Engineer: Which surface of the target does this binder cover?

Analyst: It covers a helix rich in lysine and arginine, along with neighbouring strands that carry aromatic side chains, on an SMI1/KNR4 family protein. The structures and binding outcomes here are all computed predictions, not measurements.

Engineer: The target sequence is: MEELQSQVRNAVELVQAEVRWRPGSETAHLLKRKVRNHLPLEATLADYEHIIASVVNDRDAELYVYWYEQVPYPTVVATVQDLRWLVMCDLDGVIESAFVVERPERYLGRPVFELLGRLGEILDYEP

The starting minibinder, 63 residues long, is: MTREEAIEALAQELYRRVKDRISEGEARRFRREFDEIMDDEGADDRELDRALEDLVEEFLRSR

Folding the sequences together gives this model.
């Protein structure tokens, strides 16, 4: 759907402009990444947001739509410091989650993930 | 901080969202359910995020 792809592109561009969390959620997300060993225990929110920015600005990133109860979540996947990072947001560009995918082919091969293509190609597309 | 301290901090951060809505007995149940979610080694990160969000929403709705 061209309308959905335009909405996804817009959402990613909003994240590129500013990493935004649902109010108050950023502390819990940071702590979860530390518990899961995706970030070092000394990592700051700024460190985490830097990774998110690196992912969404990587033109070679893969862009997916993650489907949850018929709601689409733009999802960008890229390698940062040898780890495969996934950044998921809603259509308003508010971060839903961001984490390391340990088995990307298995995880992203699930039917709830719909691949749209390379991020740079999608962002450059003009209807 | 240690990993155990990070887990405790996470529990306290989530509890902060519900503390004004629940009793002491409910707080103990909240912590038990939090610990059960954190002990599920089979959950992926999206499932963990959802489970913790659902936990908070459950206790916000208990009133």
């Amino acid at each position: 759907m061209e309308e959905l792809q335009s909405q996804v592109r817009n959402a990613v561009e909003l994240v590129q402009a500013e990493v935004r969390w649902r109010p108050g959620s950023e502390t819990a997300h940071l702590l979860k990444r530390k518990v899961r060993n995706h970030l070092p225990l000394e990592a700051t929110l700024a460190d985490y947001e830097h990774i998110i920015a690196s992912v969404v600005n990587d033109r070679d990133a893969e862009l997916y739509v993650y489907w949850y109860e018929q709601v689409p979540y733009p999802t960008v996947v890229a390698t940062v410091q040898d780890l495969r990072w996934l950044v998921m947001c809603d259509l308003d560009g508010v971060i839903e989650s961001a984490f390391v995918v340990e088995r990307p082919e298995r995880y992203l091969g699930r039917p709830v993930f719909e691949l749209l293509g390379r991020l740079g190609e999608i962002l450059d597309y003009e209807p | 901080m240690t990993r155990e301290e990070a887990i405790e901090a996470l529990a306290q951060e989530l509890y902060r969202r519900v503390k004004d809505r629940i009793s002491e007995g409910e707080a103990r149940r909240f912590r038990r359910e939090f610990d059960e979610i954190m002990d599920d080694e089979g959950a992926d990160d999206r499932e963990l995020d959802r489970a913790l969000e659902d936990l908070v929403e459950e206790f916000l709705r208990s009133r």

How do they meet?

Analyst: The binder's first helix lies against the target helix, with L10 contacting target A28, L31 and K32. Its third helix offers acidic side chains to target K32, R33 and R36 and reaches across to the strands. Each trial makes replacements in the best design so far and is judged against it.

Engineer: Does R17->Q/L48->W make a stronger binder, a weaker one, or no change?

Analyst: A stronger binder is predicted, and both replacements are kept. In the third helix, L48 rests against target R36 alone, whereas tryptophan spans K32, V35 and R36. Lysine and arginine have long hydrocarbon stems, so a broad ring can find nonpolar surface even on this charged helix. In the binder's first helix, R17 has no lasting contact, and glutamine only grazes target G24 and A28. Tryptophan seems the likelier contributor, but this trial cannot separate the two.

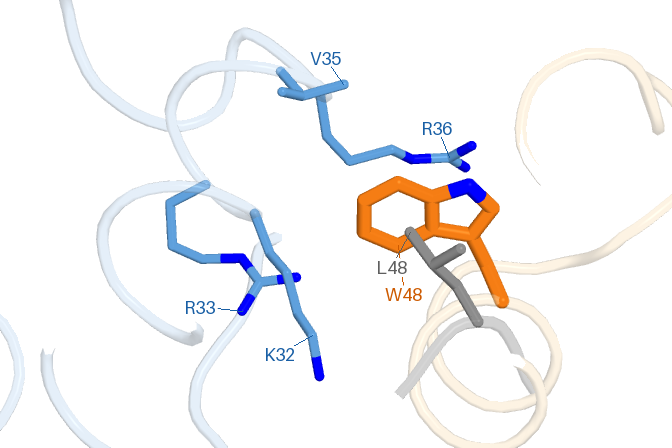
L48->W with target K32, R33, V35 and R36, showing the old side chain in gray, the new in orange and target residues in blue. These views use one predicted model apiece and draw its polar contacts as dashes; the discussion ignores those that don't recur across predictions.

Engineer: What is your verdict on L10->M/D49->N?

Analyst: Very unfavourable; predicted binding falls sharply. Binder L10 normally sits among target A28, L31 and K32, while D49 in the third helix forms a salt bridge with target R33. The variant has no reliably modelled placement, so its contacts are unknown. Asparagine removes a complementary charge and methionine alters a packing shape, and either could be responsible.

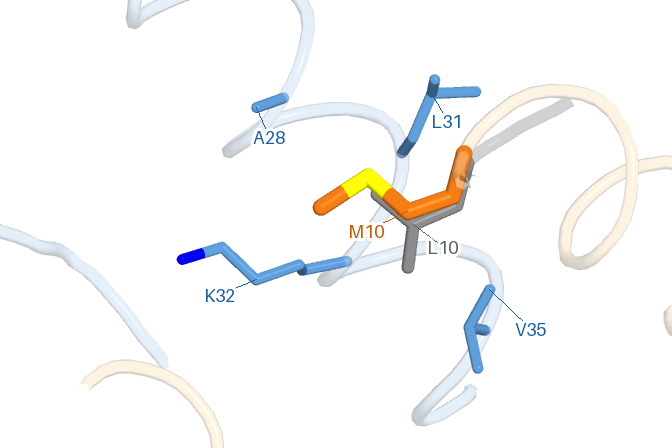
L10->M with target A28, L31, K32 and V35.

Engineer: Is I7->Q/R46->W harmful or helpful?

Analyst: Neither, by the prediction, so the pair is not kept. In the first helix, glutamine loosens the contact that I7 makes with target V35. In the third, R46 lies against target Y107, while tryptophan instead reaches Y66, Y68, M88 and F99. A gain might offset a loss, or both replacements might matter little.

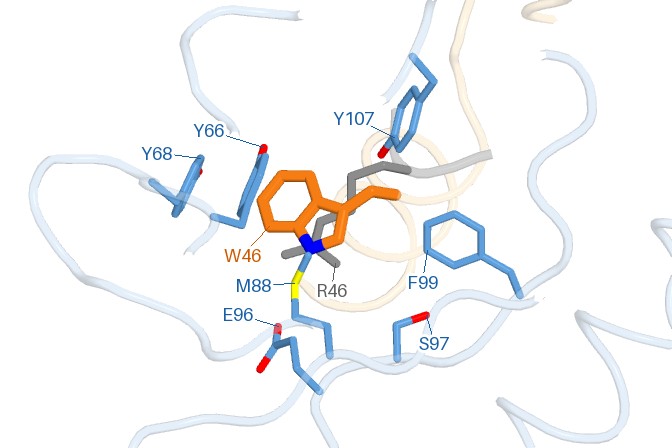
R46->W with target residues including Y66, Y68, M88, F99 and Y107.

Engineer: How does L10->M/M38->I compare with the best design so far?

Analyst: It is predicted to underperform by a wide margin. Beforehand, binder L10 nestles against the target helix and M38, in the second helix, only brushes target V35. Afterwards there is again no trustworthy arrangement of the complex. Both pairs containing L10->M fare this way, which suggests that leucine's branched shape matters, although neither isolates it.

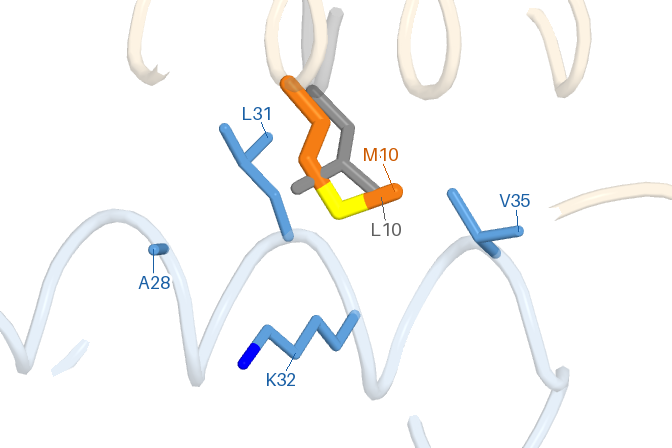
L10->M beside target A28, L31, K32 and V35.

Engineer: Does W48->Q favour binding or disfavour it?

Analyst: It disfavours it in the model, so tryptophan stays. Glutamine makes a hydrogen bond to target R36 but gives up the ring's packing across K32, V35 and R36. Binder D49 also gains a salt bridge with target K32, yet that is not enough. I infer that covering this patch is worth more than the added polar contacts.

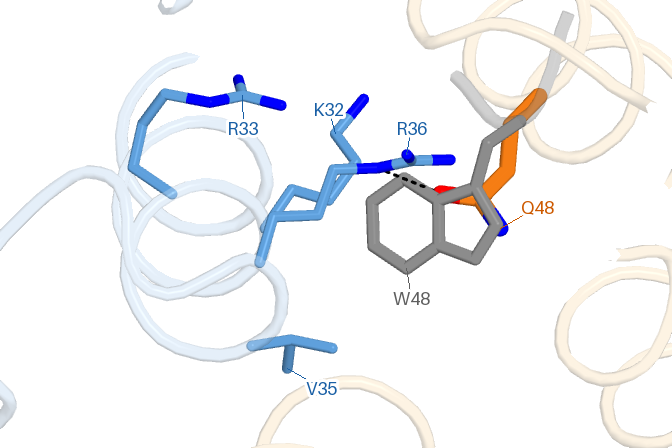
W48->Q with target K32, R33, V35 and R36.

Engineer: Would M38->F make the binder better?

Analyst: Probably not; the prediction is worse. Phenylalanine turns the second helix's faint contact with target V35 into real packing, and binder R50 gains a hydrogen bond to target Y68, while binder M1 loses contact with target L41. These changes do not clearly explain the decline.

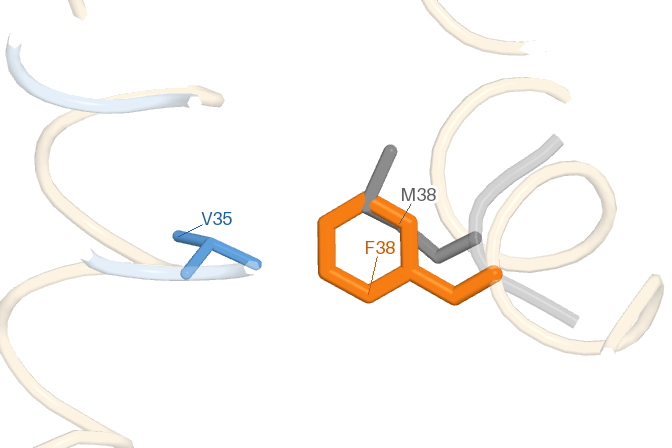
M38->F with target V35.

Engineer: Where does A43->L belong: stronger, weaker or unchanged?

Analyst: Stronger, as computed, and it is carried forward. This position is in the loop before the binder's third helix. Alanine and leucine both only skim target R36, so the contacts leave the improvement unexplained.

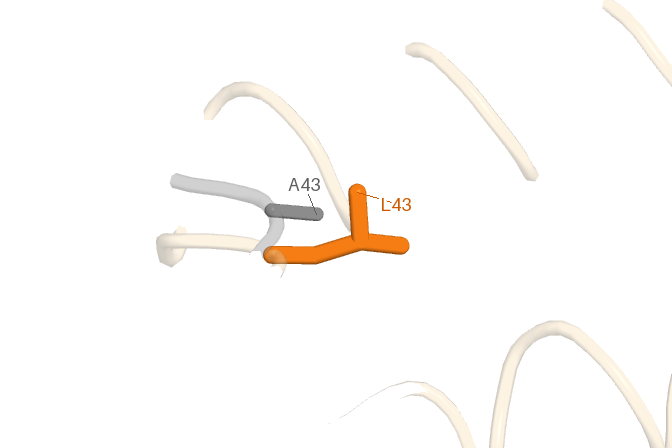
A43->L, with no target residue near enough to be drawn.

Engineer: What verdict would you give T2->F?

Analyst: Unfavourable; modelled binding goes down. Near the binder's amino terminus, threonine hardly reaches target L41, whereas phenylalanine settles against it. An aromatic ring beside leucine is reasonable chemistry, so the contacts do not account for the loss. As with M38->F, extra packing need not mean a better design.

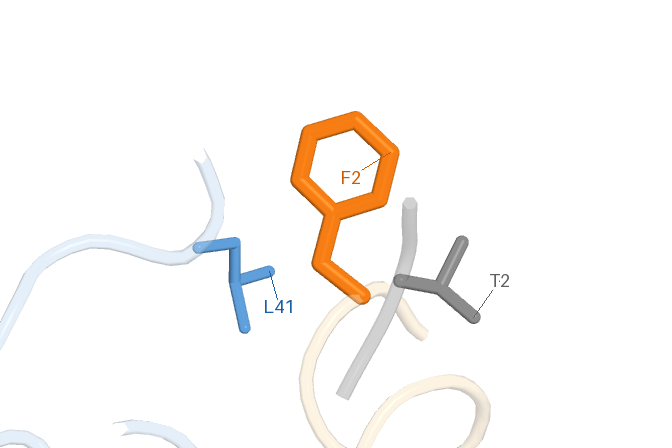
T2->F with target L41.

Engineer: Does D45->P/R46->L harm or help?

Analyst: It is predicted to help, and both replacements stay. At the start of the third helix, D45 forms a salt bridge with target R36 and a hydrogen bond with H38, but sits near the negative E102. Proline removes that likely repulsion and fits against target R36, H38, F99 and E102. It also suits a helix's first turn. Leucine keeps R46's contacts with target F99 and Y107 and adds Y66, placing a nonpolar group among aromatic rings. The backbone of binder L43 also gains a hydrogen bond to target R36. The credit belongs to the pair.

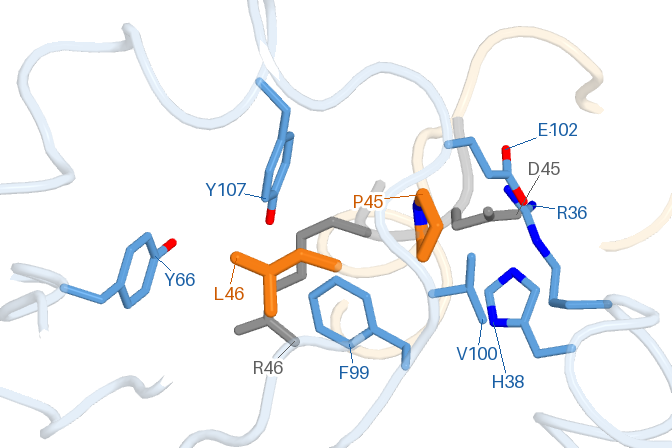
D45->P/R46->L with target residues including R36, H38, Y66, F99, E102 and Y107.

Engineer: How does I7->R measure up to the best design so far?

Analyst: It is expected to underperform. Isoleucine packs against target V35, which arginine scarcely contacts, and binder L46 loses its contact with target Y107. Glutamine also loosens the V35 contact without a net penalty in its paired trial, so lost packing may not be the whole cause. Positive charge beside this basic target helix may be unwelcome.

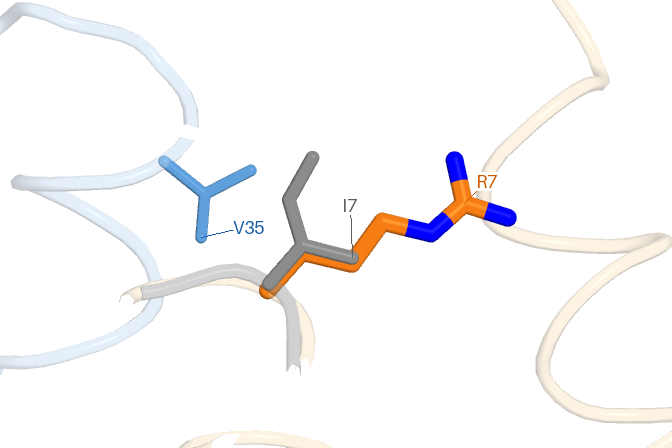
I7->R with target V35.

Engineer: Does E53->D work for binding or against it?

Analyst: Neither, the prediction suggests, and glutamate remains. Both acids form a salt bridge from the third helix to target K32. The shorter aspartate avoids a close approach to the target's negative E96, but with no evident benefit.

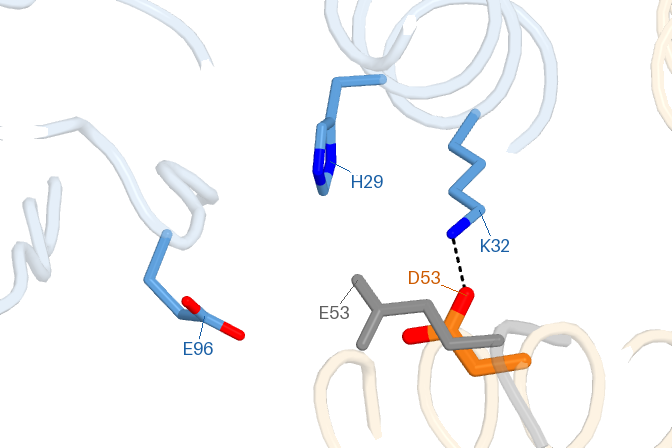
E53->D with target H29, K32 and E96.

Engineer: Would D44->V improve the binder?

Analyst: Probably not; it is predicted to be worse. In the loop just before the third helix, D44 leans on target Y107 and pairs with R110. Valine keeps the tyrosine contact but loses the salt bridge, and no new interaction appears. That uncompensated loss is a plausible cause.

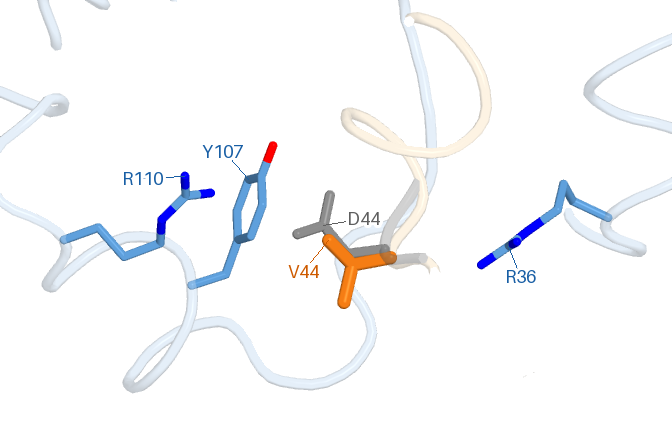
D44->V with target R36, Y107 and R110.

Engineer: And D44->P: stronger, weaker or no change?

Analyst: Stronger in the prediction, and it is adopted. Proline also keeps the contact with target Y107 and gives up the salt bridge. This time, however, binder E47 takes over the pairing with target R110 and gains a hydrogen bond to Y107. Proline's restricted backbone may position the start of the helix for those contacts in a way that valine does not.

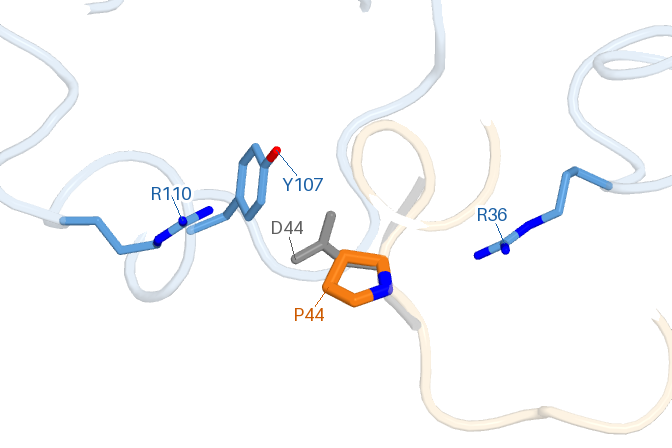
D44->P with target R36, Y107 and R110.

Engineer: How would you judge T2->F/E47->V?

Analyst: Strongly unfavourable; computed binding drops a long way. In the third helix, valine exchanges E47's interactions with target Y107 and R110 for contact with Y68, and binder P44 also loses target Y107. Near the terminus, T2's light touch on target L41 gives way to a phenylalanine with no consistent partner. Losing the glutamate probably matters, but T2->F is unfavourable alone in an earlier design, so the blame may be shared.

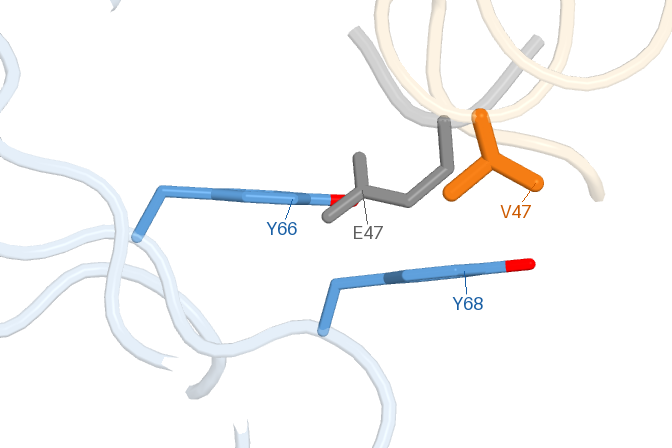
E47->V with target Y66 and Y68, the old binder laid onto the new pose.

Engineer: Is I7->M helpful or harmful?

Analyst: Apparently neither; predicted binding is about level, so isoleucine stays. Both side chains pack from the first helix against target V35. This position seems to accept either nonpolar shape.

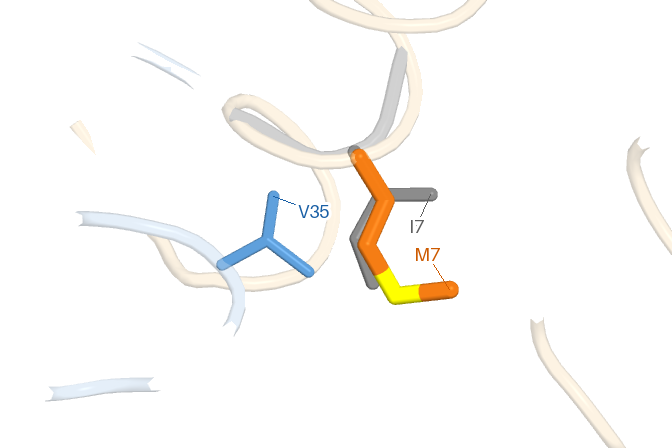
I7->M with target V35.

Engineer: How does W48->D/R50->F fare against the best design so far?

Analyst: It is predicted to fall far short. Both positions lie in the third helix. Aspartate forms a salt bridge with target R36 but abandons tryptophan's broad packing. Phenylalanine contacts target Y66, Y68 and E96, where R50 offers a hydrogen bond to Y66 and packing against Y68. Binder L43 and P45 also lose interactions with target R36, and binder E47 loses its hydrogen bond to target Y107. The result fits the lesson of W48->Q, though R50->F may contribute.

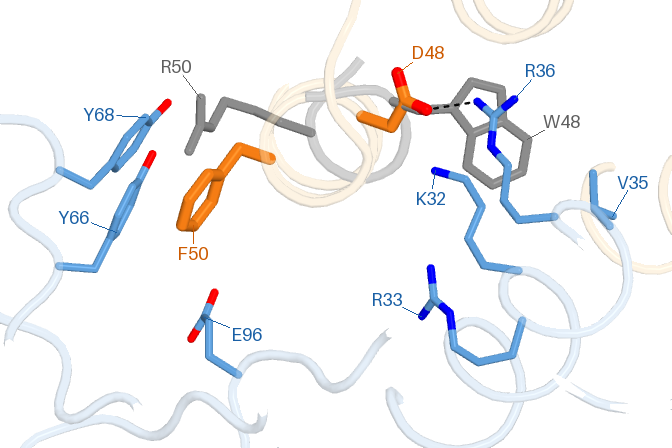
W48->D/R50->F with target K32, R33, V35, R36, Y66, Y68 and E96.

Engineer: Which design is best overall?

Analyst: The one carrying R17->Q/A43->L/D44->P/D45->P/R46->L/L48->W. It is predicted to be far better than the start, with a confidently modelled interface. Its sequence is: MTREEAIEALAQELYRQVKDRISEGEARRFRREFDEIMDDEGLPPLEWDRALEDLVEEFLRSR

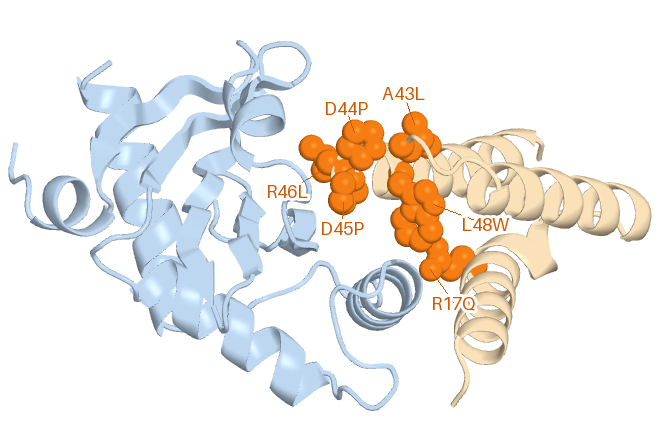
The whole final complex, with the target pale blue, the binder pale orange and side chains that differ from the start as orange spheres.

Engineer: What does this target want from a binder?

Analyst: The predictions favour nonpolar cover for its basic helix. That means a broad aromatic side chain at binder position 48, across target K32, V35 and R36, probably leucine at position 10, and isoleucine or methionine at position 7. Beside the target's aromatic residues, they favour proline at binder position 44 and the combination of P45 and L46. Leucine is preferred at 43, for reasons the contacts do not reveal.

Around that packing, the favoured design keeps acids opposite positive charges: binder E47 with target R110, binder D49 with target R33, and binder E53 with target K32, where aspartate serves about as well.

The predictions argue against trading W48 for a smaller polar residue, leaving target R110 without a partner, or putting arginine at binder position 7. They also discourage phenylalanine at binder positions 2 and 38, even where it adds contact.